A helix that presents a glycine among charged and polar side chains poses an awkward chemical problem: there is little hydrophobic surface to bury, and every polar contact must compete with water. Such a site was addressed here with a nanobody against an Spx/MgsR family RNA polymerase-binding regulatory protein from Aestuariivirga sp. All structures and binding changes were computed, not measured.

Target: MTIKLYGLSKCSTCQKATGWLDEHEIKHSFSDVKDNPVTKEQVATWSKSLGGWEKMINKAGYTWRGLPPEKTANLTEAKAVALAVANPSLIRRPLIEHKDGSVTVGFSKKIQDLLA

Starting nanobody: QVQLVESGGGSVQAGGSLRLSCAASGKFSRLKVHGWFRQAPGKEREGVAALNLYDGSTYYADSVKGRFTVSLDNAKNTVYLQMNSLKPEDTALYYCAALFYYDGSMLDSEEYKYWGQGTQVTVSA

Backbone model:
């Protein structure tokens, strides 16, 4: 099994993650979510693995703030998954599928230690 | 170890042109952040040009803007520095440098981890 990263190629944290993995000779793949649309099944699985949509979706960014209030009110898991599929920039970056099937977001020191 | 190999240095008259090359081989062809630096006798090493391959952005020192161009040949895994309208002030030992990922200023030599051996450029009046 290989490590799979999802994000945006222009995102600096995604660049750091892929470059760090290359430097440490850790086999991985990277998928830009604007070039390779995510599926509802992928996003639902990620949300479940993370412990809910609030752990997956970035509410601090411009994409979230630009959504109409009716689109973001009273989100359920199903609604949040659909919203993220339609607006993949909402997904925290990089989203990482680890070899053991676990999922993380970001590229903190803790995540780097997990990969080492 | 990472292997970066510069070539293309030499002597040229003021107003002339030179093209420097920086080749990386094997797994090191995946280096995505590239910089060119120079050091003249008695001076500190200074940043000249840089290329971020993740997003295609380029950076230049003010002293070389409009005269120097950094580029990549993906087929050869080679980064170039095209130097036009050369001046005696451009005389220096030129180094290519690289990183797998960006973590600071693109023209700050202290940020770069992997270095070539240098190639001499001499510009006579």
């Amino acid at each position: 099994m290989t490590i799979k990263l999802y994000g945006l190629s222009k995102c600096s944290t995604c660049q750091k993650a892929t470059g760090w993995l290359d430097e440490h000779e850790i086999k991985h793949s990277f998928s830009d979510v604007k070039d390779n649309p995510v599926t509802k099944e992928q996003v639902a699985t990620w949300s479940k693995s993370l412990g809910g949509w609030e752990k997956m979706i970035n509410k601090a960014g411009y994409t979230w703030r630009g959504l109409p209030p009716e689109k973001t009110a009273n989100l359920t898991e199903a609604k949040a998954v659909a919203l993220a599929v339609a607006n993949p920039s909402l997904i925290r970056r990089p989203l990482i599928e680890h070899k053991d099937g676990s999922v993380t977001v970001g590229f903190s020191k803790k995540i780097q230690d997990l990969l080492a | 170890q990472v292997q970066l190999v510069e070539s293309g240095g030499g002597s040229v008259q003021a107003g002339g042109s030179l093209r420097l090359s920086c080749a990386a081989s094997g797994k090191f062809s995946r280096l995505k952040v590239h910089g060119w630096f120079r050091q003249a006798p008695g001076k500190e090493r200074e940043g000249v040009a840089a290329l971020n391959l993740y997003d295609g952005s380029t950076y230049y020192a003010d002293s070389v803007k409009g005269r120097f161009t950094v580029s990549l040949d993906n087929a050869k895994n080679t980064v170039y520095l095209q130097m036009n309208s050369l001046k005696p002030e451009d005389t220096a030992l030129y180094y290519c440098a690289a990183l797998f990922y960006y973590d600071g200023s693109m023209l700050d030599s202290e940020e770069y981890k992997y270095w070539g051996q240098g190639t001499q450029v001499t510009v006579s009046a």

Residues are numbered sequentially along each chain, not by an antibody scheme. At the start, the binder's K27 and R30 (CDR1) paired with target E25 and D22, while Y54 and D55 (CDR2) met target Q15, G19 and K10. From CDR3, F100 and Y101 lay against the helix around target G19, and K113 and Y114 engaged target E23. Every edit was made to the binder and judged against the working design, the best so far.

## Round 1: R30N/D103E/Y114T

R30 formed a salt bridge with target D22, D103 grazed target K16, and Y114 hydrogen-bonded to target E23. R30N/D103E/Y114T was predicted to weaken binding greatly. No reliable pose emerged; losing two polar links to the acidic patch may have been responsible.

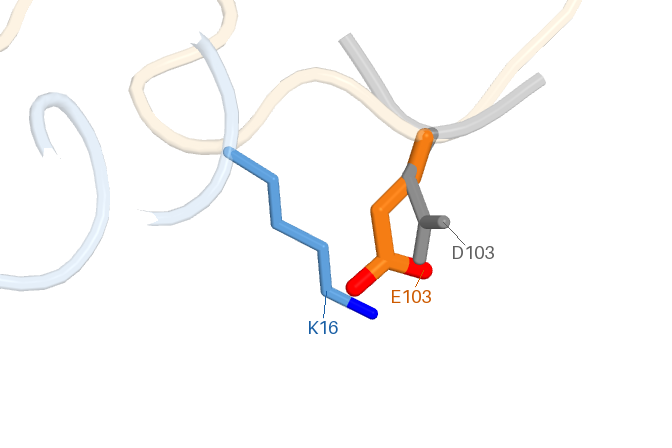
D103E beside target K16, overlaid on the earlier pose, with the old side chain gray, the new orange and target residues blue. Dashes in these pictures mark polar contacts in a single prediction; some don't hold up in repeat predictions, and the text doesn't count them.

## Round 2: R30K/Y102V

R30K/Y102V replaced the arginine paired with target D22 and a CDR3 tyrosine without steady target contact. The binder was expected to grip more tightly, and both edits were carried forward. K30 still lay against D22, keeping a positive charge near the acid though without a clear salt bridge, and V102 stayed clear. These contacts did not explain the gain.

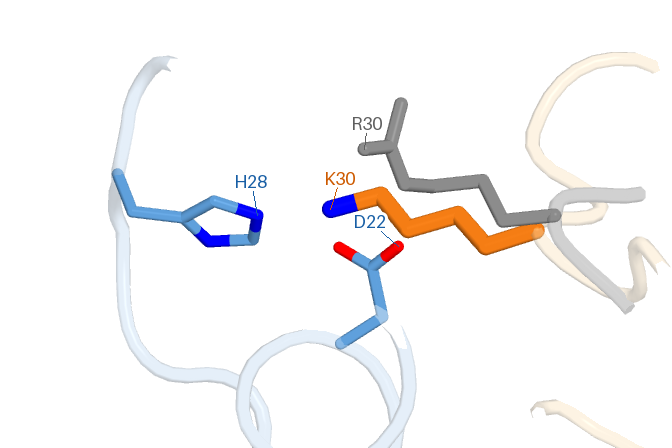
R30K with target D22 and H28.

## Round 3: M106G

M106, in CDR3, had no lasting target contact. With M106G, predicted binding weakened. The glycine touched nothing on the target, but binder Y101 lost target W20 and binder D103 lost a salt bridge to target K16, suggesting a shifted loop.

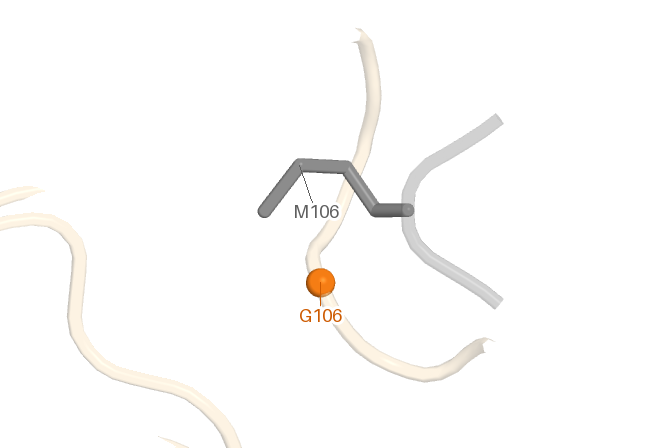
M106G, with no target residue nearby.

## Round 4: Y54H/F100G/Y101K

Y54 hydrogen-bonded to the target backbone at Q15 and G19, F100 covered target G19, D22 and E23, and Y101 covered target K16, G19 and W20. For Y54H/F100G/Y101K, the prediction was sharply reduced binding. The complex could not be placed confidently. Glycine leaves a flat patch on a helix that suits aromatic rings, and two such rings had gone.

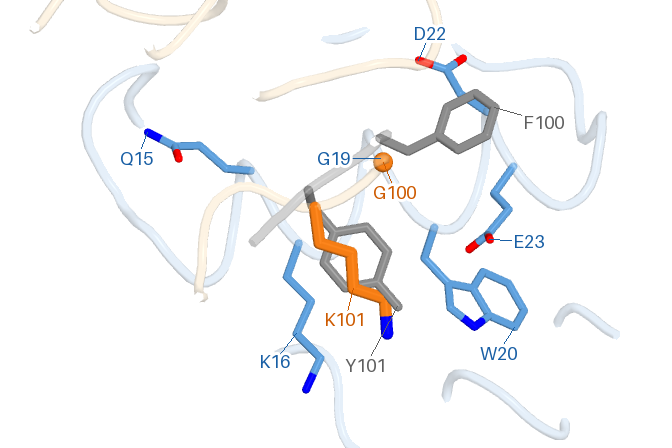
Y101K and F100G on the earlier pose, near target K16, G19, W20 and E23.

## Round 5: S105D

S105, in CDR3, did not regularly touch the target. S105D was a large predicted loss for binding, leaving no dependable pose. No lost side-chain contact explained it, although another acid close to binder D103 might have disturbed the loop.

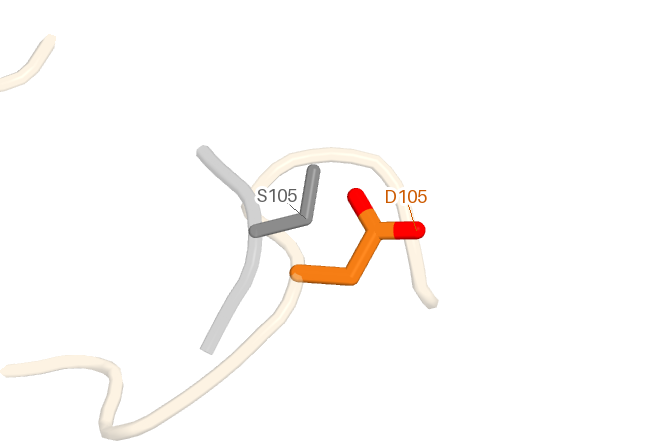
S105D, with no target residue nearby.

## Round 6: D55A/F100Y/Y101I

D55 rested against target K10, and F100 and Y101 flanked target G19. D55A/F100Y/Y101I made for a much worse binder in the model, with an unresolved pose. Removing an acid beside a lysine, adding a hydroxyl and exchanging a ring for a branched chain could each have contributed.

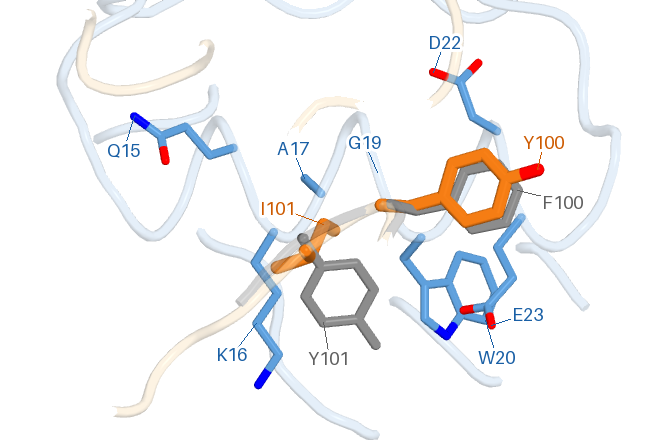
Y101I and F100Y on the earlier pose, near target K16, G19 and D22.

## Round 7: N52R/F100Y/Y101L

N52R/F100Y/Y101L altered both rings over target G19 and a CDR2 asparagine hydrogen-bonded to target Q15. It was predicted to weaken binding severely, and no trustworthy pose remained. Arginine may have been too long for that hydrogen bond, and leucine lacks tyrosine's flat face and hydroxyl.

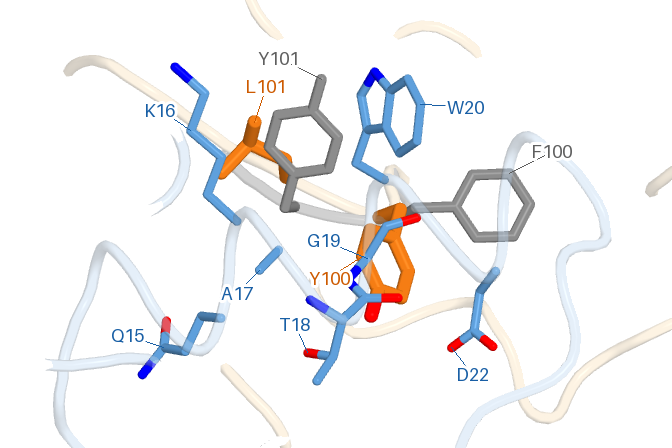
Y101L and F100Y on the earlier pose, near target Q15, G19 and W20.

## Round 8: F28G

The binder's F28, in CDR1, made no persistent target contact. Once F28G was made, the expected grip was looser. The glycine made none either, so any effect was probably indirect, perhaps a more flexible CDR1.

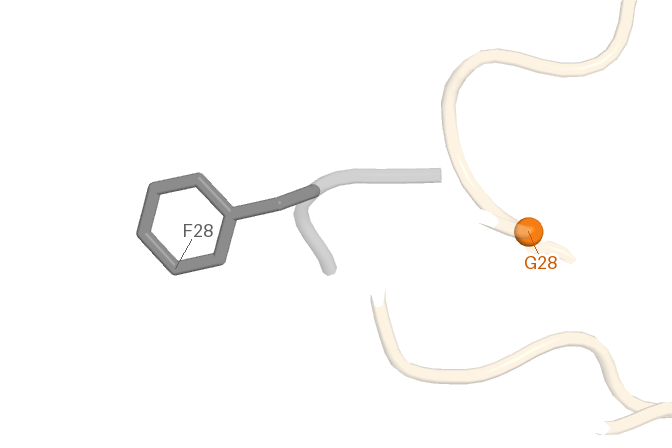
F28G, the old binder overlaid on the new pose, with no target residue nearby.

## Round 9: L99A

L99 sat at the base of CDR3 without steadily touching the target. With L99A, predicted binding improved, and the edit joined the working design. A99 also stayed clear, but binder Y54 now packed against target T18. The smaller side chain may have let the loops settle closer to the helix.

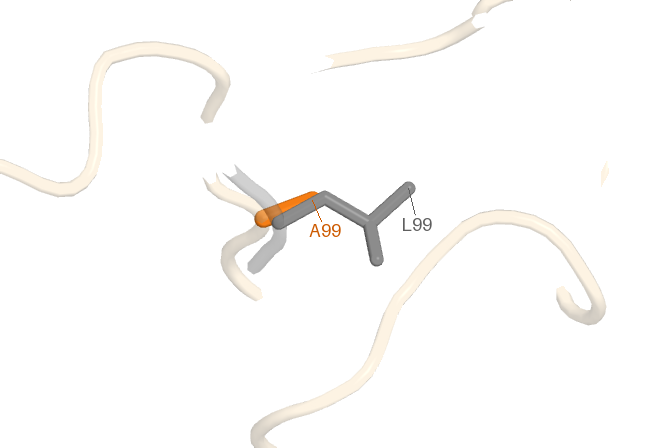
L99A, with no target residue nearby.

## Round 10: Y101F

Y101F removed only the hydroxyl from the ring lying on target K16, G19 and W20. The model indicated greatly reduced binding. F101 touched the same three residues, so the contacts gave no explanation. The hydroxyl itself evidently mattered, perhaps by suiting the polar surroundings.

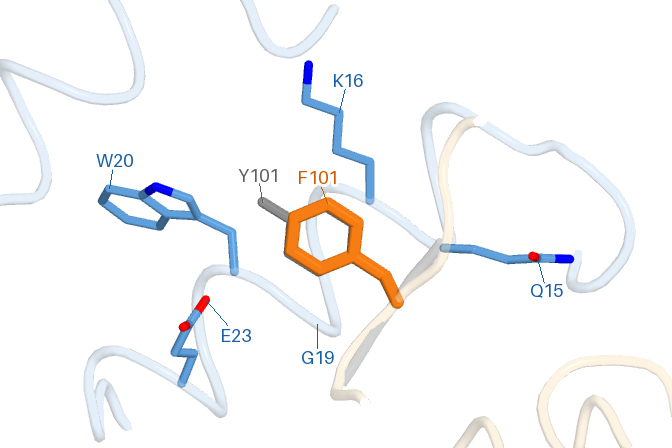
Y101F near target K16, G19 and W20.

## Round 11: Y54F/Y101W/K113E

Y54 touched target Q15 and T18 and hydrogen-bonded to the G19 backbone, Y101 lay on the helix, and K113 paired with target E23. Y54F/Y101W/K113E was a heavy computed loss, with no convincing pose. Both hydroxyls were gone and an acid now replaced the partner of E23, any of which might have sufficed.

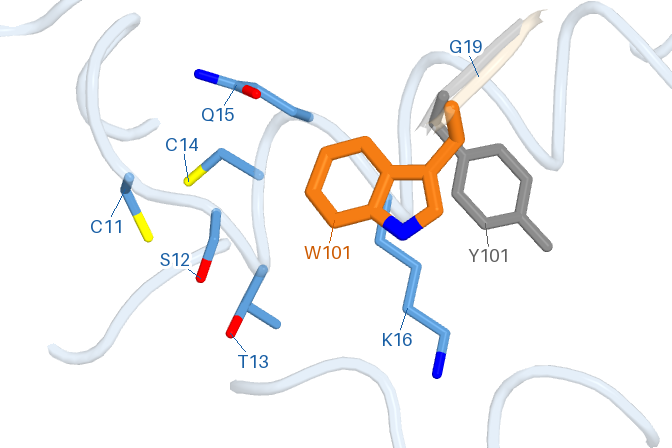
Y101W on the earlier pose, near target S12, Q15, K16 and G19.

## Round 12: D55E

D55E lengthened the acid resting on target K10 by one methylene. It made for a worse predicted binder. E55 kept K10 and added a hydrogen bond to target Q15, which may not have repaid the cost of ordering a longer side chain.

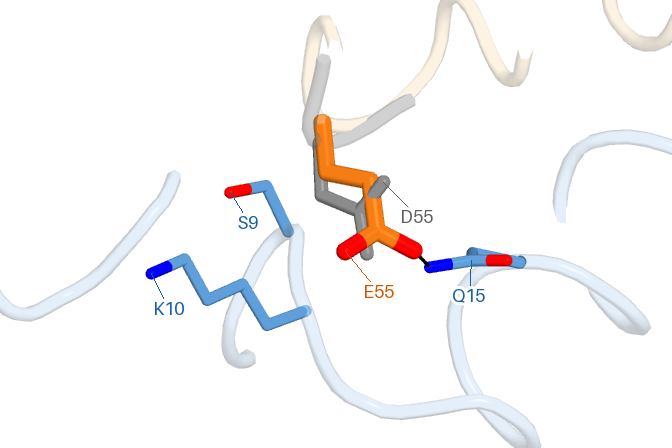
D55E with target S9, K10 and Q15.

## Round 13: D55A/Y101I

D55A/Y101I replaced the acid beside target K10 and the ring on target K16, G19 and W20. It was predicted to weaken binding drastically, and the pose was uncertain. Since F100 was intact, these two edits were enough without the F100Y of round 6, plausibly because both removed polar groups.

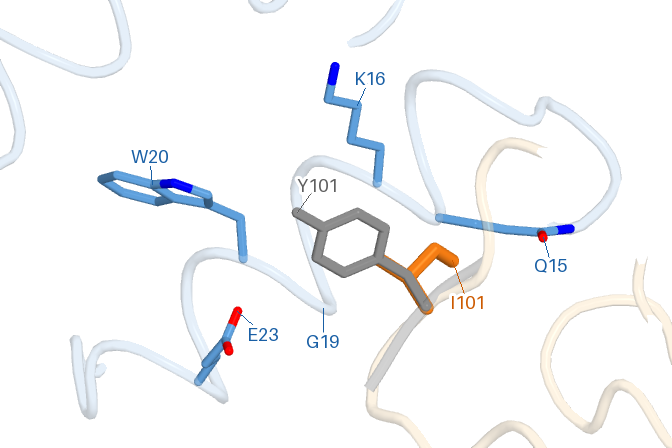
Y101I on the earlier pose, near target K16, G19 and W20.

## Round 14: K30R/Y54N/F100M

K30 was by now salt-bridged to target D22, while Y54 and F100 both met target G19. Once K30R/Y54N/F100M was made, the expected grip was far looser, without a credible pose. Arginine had been tolerated in the starting design, so the two lost rings were the likelier cause.

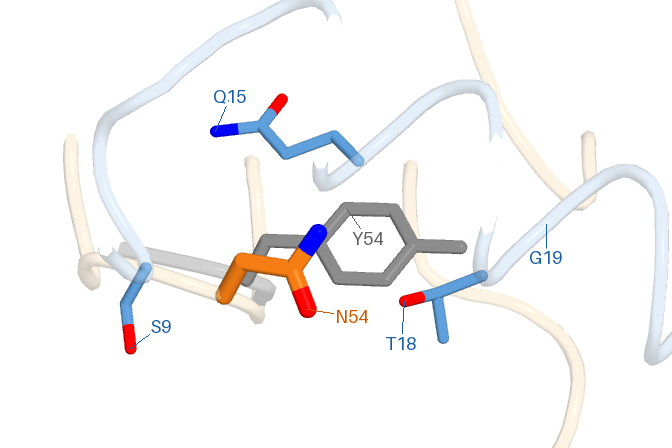
Y54N on the earlier pose, near target Q15, T18 and G19.

## Round 15: N52Q/D103S

N52 hydrogen-bonded to target Q15, and D103 formed a salt bridge with target K16. With N52Q/D103S, predicted binding weakened greatly and the pose became unreliable. A longer amide may have misplaced the hydrogen bond, and serine offered the lysine no charge.

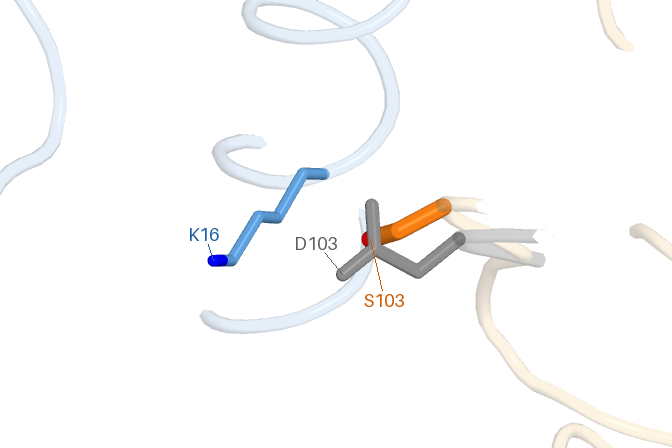
D103S with target K16.

## Round 16: M106G/E110S/E111K

M106G/E110S/E111K changed three CDR3 residues, none in steady contact with the target. The prediction was enhanced binding, and all three were kept. The new residues stayed clear, but binder D55 and Y101 both gained contact with target Q15. Y101 left target G19 and W20, and binder D103 lost its salt bridge to K16.

M106G alone had lowered predicted binding in round 3, so its companions or the intervening L99A probably made the difference. Less negative charge might have suited a site bearing D22 and E23.

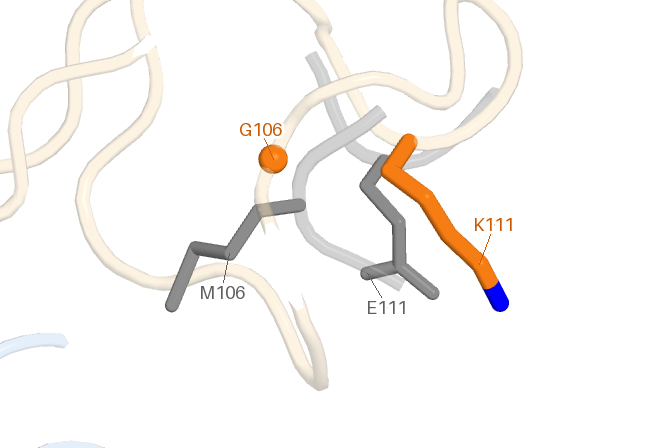
M106G and E111K, with no target residue nearby.

## Round 17: Y101G

Y101 now lay against target Q15 and K16. Y101G was a large predicted loss, and no pose could be trusted. Even in its new position, the tyrosine appeared to anchor CDR3 on the helix.

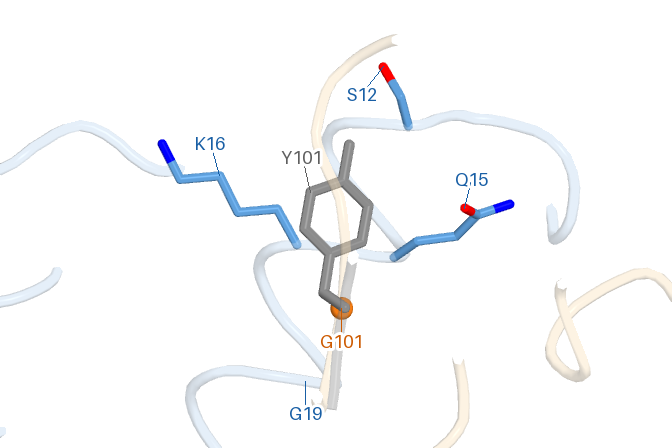
Y101G near target S12, Q15, K16 and G19.

## Round 18: D55H/K113G

D55 touched target K10 and hydrogen-bonded to Q15, and K113 paired with target E23. D55H/K113G made for a far worse computed binder, with no settled pose. Removing complementary charges at both ends of the site was a likely reason, though their shares were unknown.

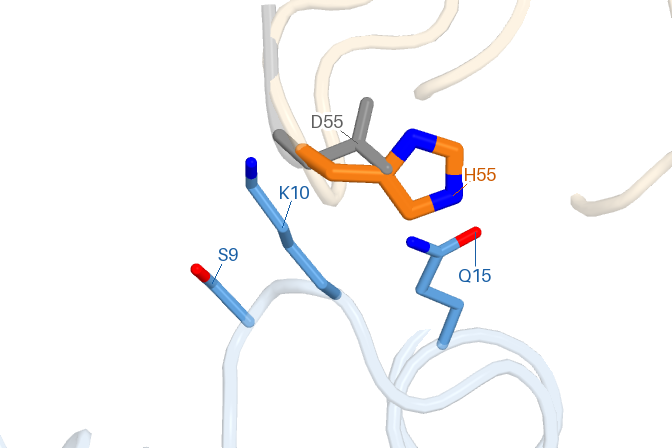
D55H on the earlier pose, near target S9, K10 and Q15.

## What the target favored

The best design was that of round 16, carrying R30K/L99A/Y102V/M106G/E110S/E111K. Its interface was confidently modelled, and its predicted binding far exceeded that of the start.

Final nanobody: QVQLVESGGGSVQAGGSLRLSCAASGKFSKLKVHGWFRQAPGKEREGVAALNLYDGSTYYADSVKGRFTVSLDNAKNTVYLQMNSLKPEDTALYYCAAAFYVDGSGLDSSKYKYWGQGTQVTVSA

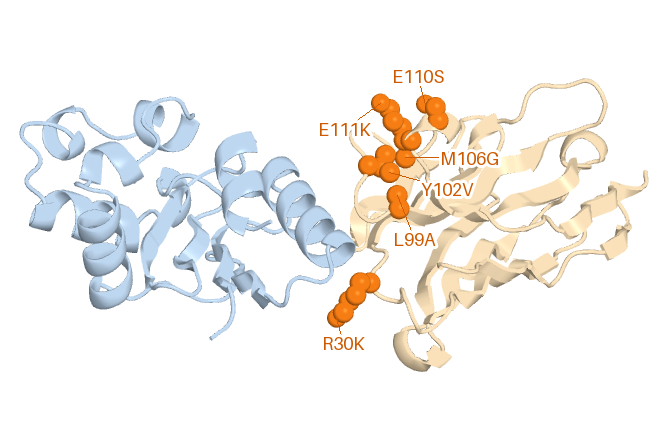
The final complex, target pale blue and binder pale orange, with side chains that differ from the start as orange spheres.

The predictions favored three binder rings along the target helix: Y54 on Q15, T18 and the G19 backbone, F100 on G19, D22 and E23, and Y101 on Q15 and K16. Around them they favored short polar residues, N52 toward Q15 and D55 toward K10 and Q15, and lysines at 30 and 113 facing D22 and E23. Single edits supported tyrosine at 101 and aspartate over glutamate at 55; the other preferences rested on contacts and combined edits.

The models argued against removing the Y101 hydroxyl, stripping the rings or complementary charges, and introducing aspartate at 105 or glycine at 28. Predicted gains came mainly with edits to CDR3 residues outside the contact surface, which favored keeping the contacting side chains and adjusting the loop behind them.